The starting design is a nanobody (VHH) modelled against human carboxypeptidase Z (CPZ). It sits across a helical stretch of the target and a neighbouring loop, using CDR3, CDR2 and part of its framework.

Target sequence: NPAGECHRPPAADSATCVDLQLRTCSDAAYNHTTFPNLLQHRSWEVVEASSEYILLSVLHQLLEGQCNPDLRLLGCAVLAPRCEGGWVRRPCRHICEGLREVCQPAFDAIDMAWPYFLDCHRYFTREDEGCYDP

Starting design: QVQLQESGGGLVQPGGSLRLSCAASGFTFDDYGMSWVRQAPGEGREWVSSINSSGGRTWYADSVKGRFTIARDNVKNTLYLLMDSLKSDDTAVYYCAKPHSKGYWMSGDYWGQGTQVTVSS

A model of the two together, with the target as the first chain:
Amino acid sequence: NPAGECHRPPAADSATCVDLQLRTCSDAAYNHTTFPNLLQHRSWEVVEASSEYILLSVLHQLLEGQCNPDLRLLGCAVLAPRCEGGWVRRPCRHICEGLREVCQPAFDAIDMAWPYFLDCHRYFTREDEGCYDP
Amino acid sequence: QVQLQESGGGLVQPGGSLRLSCAASGFTFDDYGMSWVRQAPGEGREWVSSINSSGGRTWYADSVKGRFTIARDNVKNTLYLLMDSLKSDDTAVYYCAKPHSKGYWMSGDYWGQGTQVTVSS
């Protein structure tokens, strides 16, 4: 199932890599992404208007600097996933799980649930399925 | 269904004040946190302020802290934004926003039509 594939893609895969253009994600370790992203947004206009991006862009402020930049970069891996060699690379699940454990007290302090778009099992893959550390 | 109607915008000089209102209907208002979000010409949407369902906790973007006050009236189902010491950078269309779920006071899944605030000398 190519749609469910978590391993590194073969060179023949058809994904089109484009320049990453989100200011919130300008310090990501990669420069290229693809559409649709992991939330199925299909353009920068849609991403920048989304509740997910707006929340991600202010999380560091809401959490008073806690978990930044790691949490922000984790969200960037969902909204602007790494695209390399014509294939989307999913971020590693254990990174998401580790951050959730460390950051949960900061979310508790502001009465906010862990972001639904950072569900570690939905958007992040296991190491044995070919993932990267965002 | 969910309806949000902003009002109270207008043209104001720098240093002036405005009070925005958002009339809410079609849902149980006091079950949800609410937010104000703004959009300046040519810019993406910018979060301004949020308030929890009871009104007991509020949050503000750094750019508006000390100048803006968010409040709600759960009897009249109305959200407010009191804006003082307005600057030209505050020029934008202001939207009130309701989250999809009760656990996310910041998720603006439903939006009104917006009200224009213009600060110019």

Numbering is sequential along each chain shown, not by an antibody scheme. All structures and binding effects are model predictions, and experiments might show something different.

In the binder's framework, W47 rests against target V58 and L62, while Y60 and D62 hydrogen-bond to target Q61. In CDR2, R57 bonds to the backbone of target A109, and W59 lies against target L62 and I110. In CDR3, Y104 follows the target loop from A113 to Y116, and W105 meets target L62, I110 and M112, bonding to the I110 backbone. Binder M106 contacts target L55, and the backbone of binder G108 bonds to target S51. Each trial makes one mutation in the parent, the highest-ranked design so far, and is compared with it.

## Trial 1: S107Y

S107Y is predicted to leave the binder holding the target about as tightly. The CDR3 serine only grazes target S51 and Y116, whereas tyrosine reaches target L55, P115, Y116 and F117. Elsewhere, binder W59 loses target I110 and the hydrogen bonds to target Q61 rearrange, which may cancel the value of the added aromatic surface. The parent is unchanged.

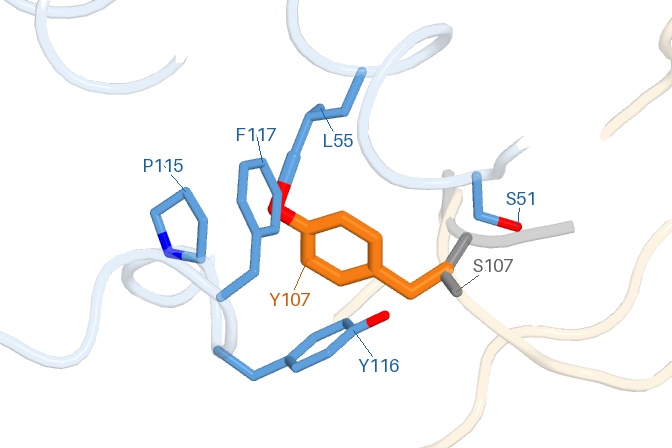
S107Y, with the old side chain in gray, the new one in orange, and target S51, L55, P115, Y116 and F117 in blue. Each close-up shows one of several predicted models, with close polar atoms joined by dashes; only those that persist from model to model count as bonds in the text.

## Trial 2: S107P

The sequence containing S107P is predicted to bind far more tightly. Proline merely brushes target S51, so direct contact does not explain the gain. Its ring restricts the backbone and may hold CDR3 in a favourable shape. Binder W105 gains a hydrogen bond to the backbone of target D111, and framework R45 gains one to that of target A49, although binder W59 loses target L62. S107P is carried forward.

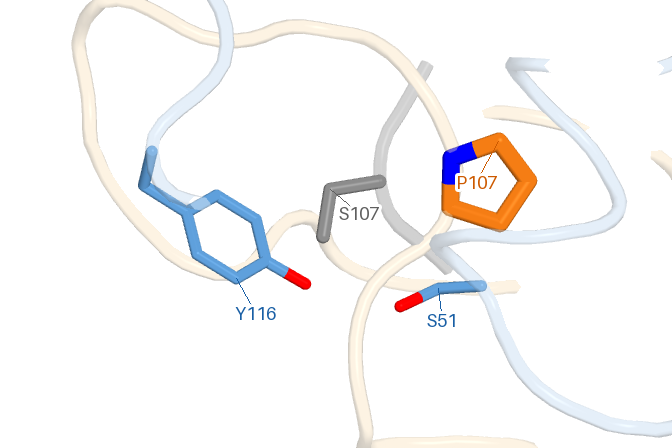
S107P beside target S51 and Y116.

## Trial 3: Y104F

For predicted binding, Y104F is detrimental. In the parent, this CDR3 tyrosine contacts target L55, M112, P115 and Y116. Phenylalanine, which lacks the hydroxyl, lies along target M112 through Y116 but leaves L55, and binder R45 loses target A49 and I54. The cost may come from this reduced hold on the helix. Tyrosine stays.

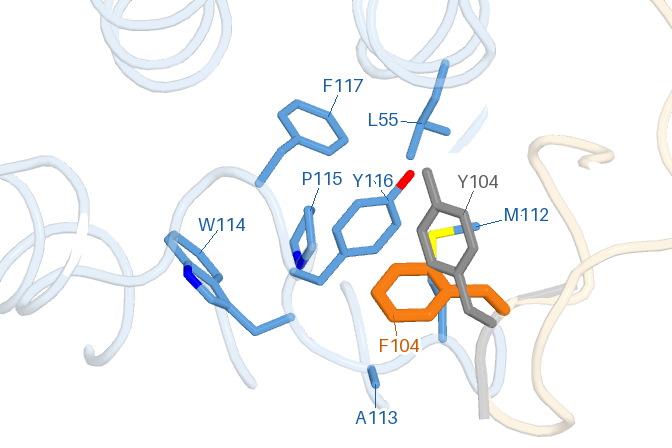
Y104F with target L55 and the stretch from M112 to F117.

## Trial 4: R57N

R57N: probably a worse binder, by prediction. The CDR2 arginine bonds to the backbone of target A109, lies against I110 and forms a salt bridge with D111. The shorter, neutral asparagine scarcely reaches target D111. A new hydrogen bond from binder N52 to that aspartate may only partly replace the charge pair. Arginine is retained.

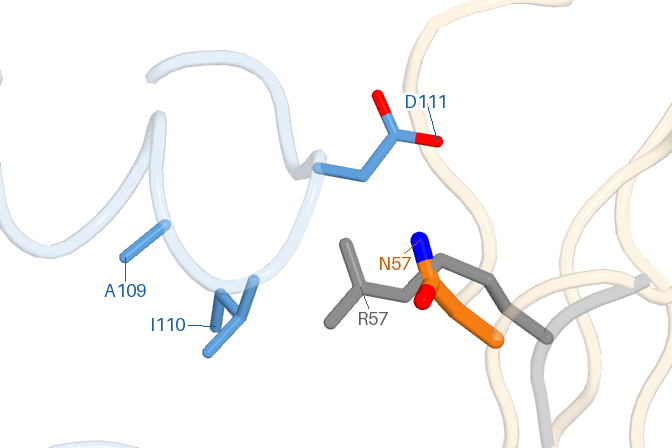
R57N near target A109, I110 and D111.

## Trial 5: M106I

M106I is expected to leave the binder less tightly bound. Both side chains at this CDR3 position contact target L55 and M112, but isoleucine exchanges target L62 for V58. Its shorter, branched shape may span this hydrophobic patch less well, although framework contacts also shift. The mutation is not kept.

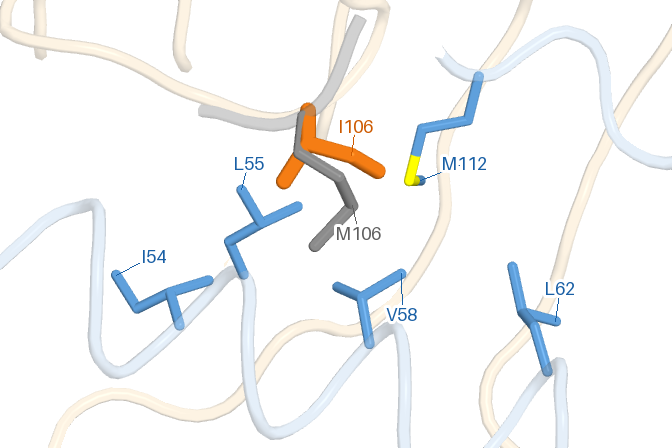
M106I among target I54, L55, V58, L62 and M112.

## Trial 6: M106F

The sequence containing M106F binds more tightly in the model. Phenylalanine keeps methionine's contacts with target L55, L62 and M112 and adds I54 and V58, with no changes elsewhere. Set beside isoleucine, this suggests that hydrophobicity alone is insufficient and that a broad ring fills the patch better. The parent becomes M106F/S107P.

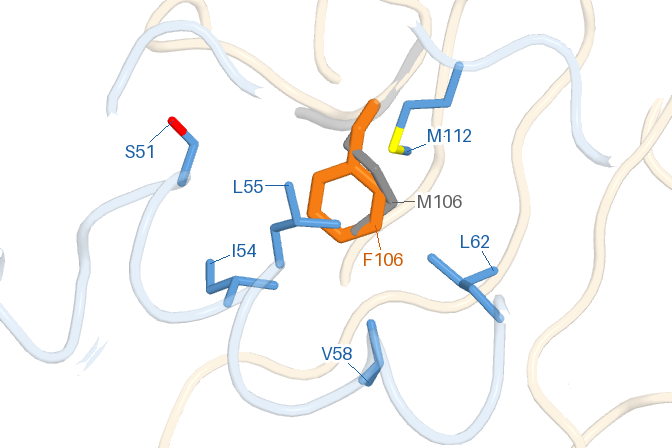
M106F among target S51, I54, L55, V58, L62 and M112.

## Trial 7: W105I

For binding to the target, W105I is predicted to be strongly detrimental. The CDR3 tryptophan nestles against target L62, I110 and M112 and hydrogen-bonds to the backbone at I110 and D111. Isoleucine makes only glancing contact with target I110 and D111. It has neither the wide indole surface nor its NH donor, which likely explains the loss. The parent stands.

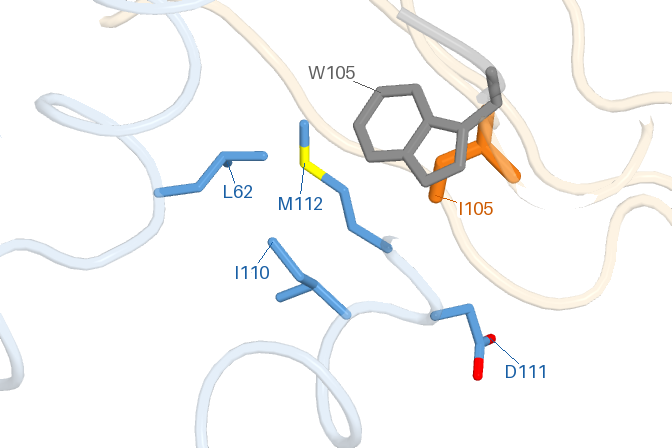
W105I with target L62, I110, D111 and M112.

## Trial 8: W105M

W105M: a far worse binder, as computed. Methionine is longer and more flexible than isoleucine, yet it only skims target D111 and reproduces none of tryptophan's packing or hydrogen bonding. Binder R57 also loses its bond to target A109, and binder W59 loses target I110. A flexible hydrophobic chain seems no substitute for the indole, and tryptophan stays.

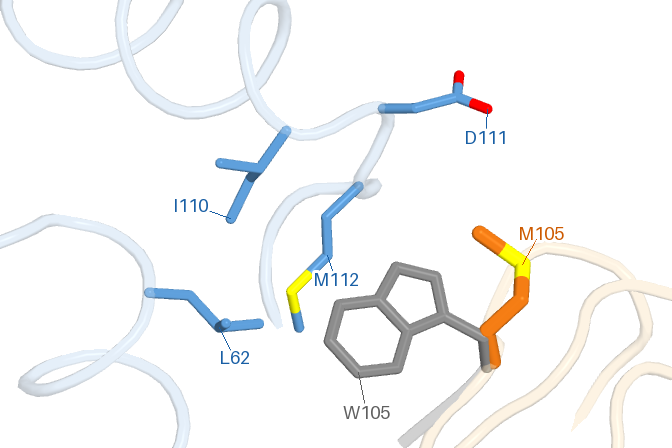
W105M with target L62, I110, D111 and M112.

## Trial 9: G108Y

G108Y is predicted to loosen the binder's hold. In the parent, this CDR3 glycine hardly meets target S51, whereas tyrosine rests against it. However, binder F106 loses target I54, binder H100 loses target Y116, and binder W105 loses its bond to target D111. The ring may disturb its neighbours for too little return. Glycine is kept.

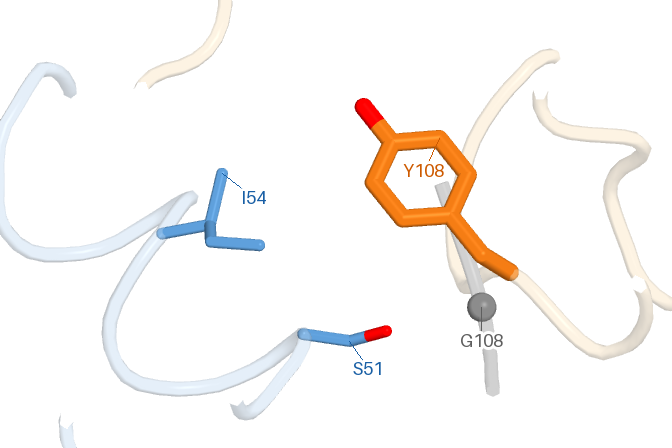
G108Y beside target S51 and I54.

## Trial 10: P107R

The sequence containing P107R is expected to bind far more loosely. Proline has only slight contact with target S51, and the arginine variant cannot be placed reliably on the target, so there are no new contacts to interpret. Loss of backbone restraint is a plausible cause, as is the added bulk and charge. Proline remains.

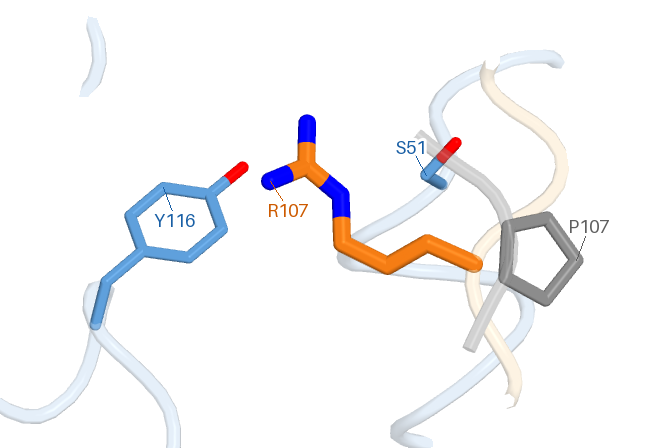
P107R with target S51 and Y116.

## Trial 11: G108S

For modelled binding, G108S is detrimental. Serine contacts target Y116 in place of glycine's faint touch on target S51. Binder W111 gains contact with target S51, while binder D62 no longer rests against target Q61. These small shifts do not clearly explain the result. The parent is unchanged.

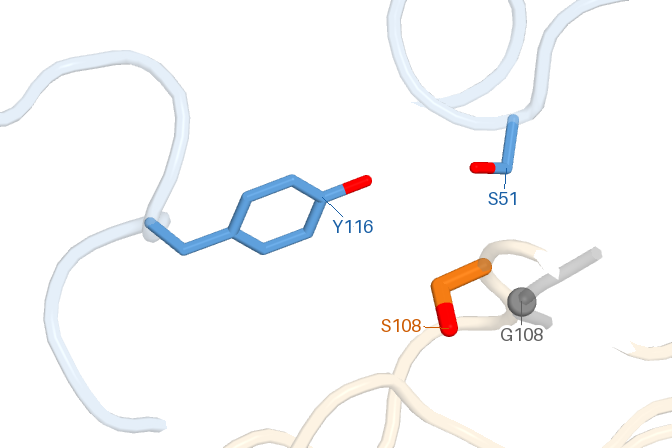
G108S beside target S51 and Y116.

## Trial 12: G108W

G108W: a slightly better binder, by prediction. Tryptophan lies against target S51 and also reaches the hydrophobic I54, which glycine, tyrosine and serine do not. Binder F106 gains target S51 and Y116. As with tyrosine, binder H100 loses target Y116 and binder W105 loses its bond to target D111, which may keep the benefit small. The parent becomes M106F/S107P/G108W.

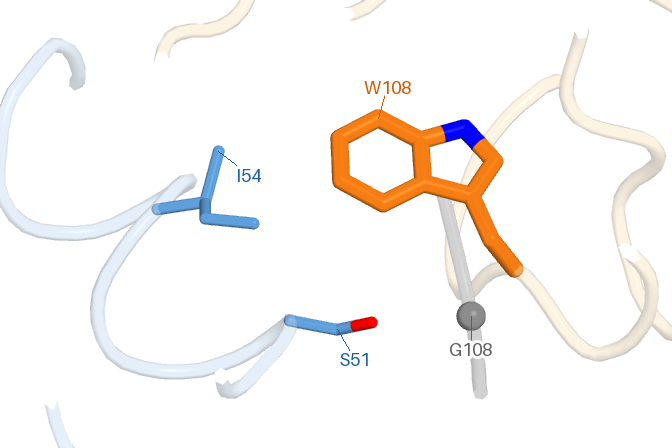
G108W beside target S51 and I54.

## Trial 13: W108N

W108N is computed to leave the binder far less tightly bound. Asparagine bonds to target S51 through its backbone but gives up the ring's packing against S51 and I54. Framework W47 loses target V58, and binder D62 loses its backbone bond to target Q61. This retreat from the helix appears to outweigh the contacts that binder W105 regains with target I110 and D111. The mutation is not kept.

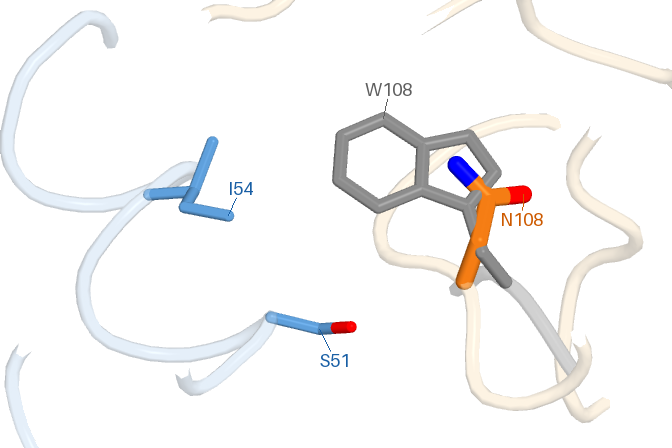
W108N beside target S51 and I54.

## Trial 14: W105M

The sequence containing W105M, now alongside binder W108, is predicted to bind far more loosely. Tryptophan contacts target L62 and M112 and bonds to the I110 backbone, whereas methionine just brushes I110. Binder R57 loses its salt bridge to target D111, and binder W59 loses target I110 and D111. In both backgrounds, the indole seems to help seat CDR2 as well. The parent stands.

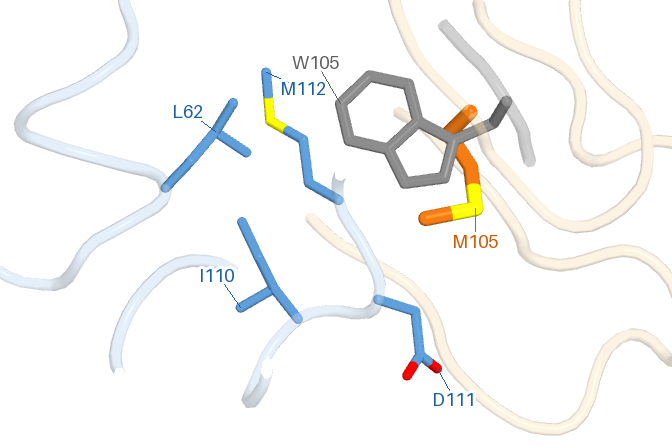
W105M near target L62, I110, D111 and M112.

## The final design and the target's preferences

The highest-ranked variant is M106F/S107P/G108W. It is predicted to bind far better than the starting design, and its interface is modelled with confidence.

Final design: QVQLQESGGGLVQPGGSLRLSCAASGFTFDDYGMSWVRQAPGEGREWVSSINSSGGRTWYADSVKGRFTIARDNVKNTLYLLMDSLKSDDTAVYYCAKPHSKGYWFPWDYWGQGTQVTVSS

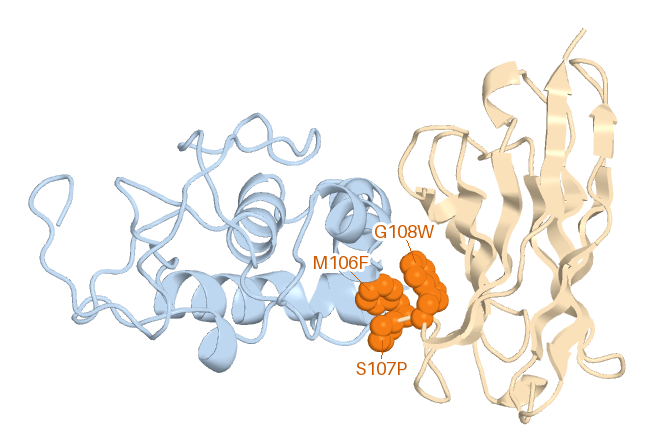
The whole final complex, with the target in pale blue, the binder in pale orange and the side chains of M106F/S107P/G108W as orange spheres.

The predictions favour an aromatic CDR3 stretch, binder positions 104 to 108, that bridges the target's helix and loop. They prefer tyrosine to phenylalanine at 104, along the loop, and tryptophan at 105, where it combines packing against target L62 and M112 with a bond to the I110 backbone. Position 106 is best served by phenylalanine against target L55 and M112, and 107 by proline, probably for its effect on loop shape. Tryptophan at 108, reaching target I54, offers a slight advantage over glycine.

Around this core, the predictions probably favour a long, positive side chain at binder position 57, facing target D111. Binder R45, W47, W59 and D62 supply further contacts, but alternatives there are untested. The substitutions to avoid, on these predictions, are isoleucine or methionine at 105, isoleucine at 106, arginine at 107, and tyrosine or a small polar side chain at 108. Added contact alone is a poor guide: at 107, tyrosine touches much more of the target than proline does, yet only proline improves predicted binding.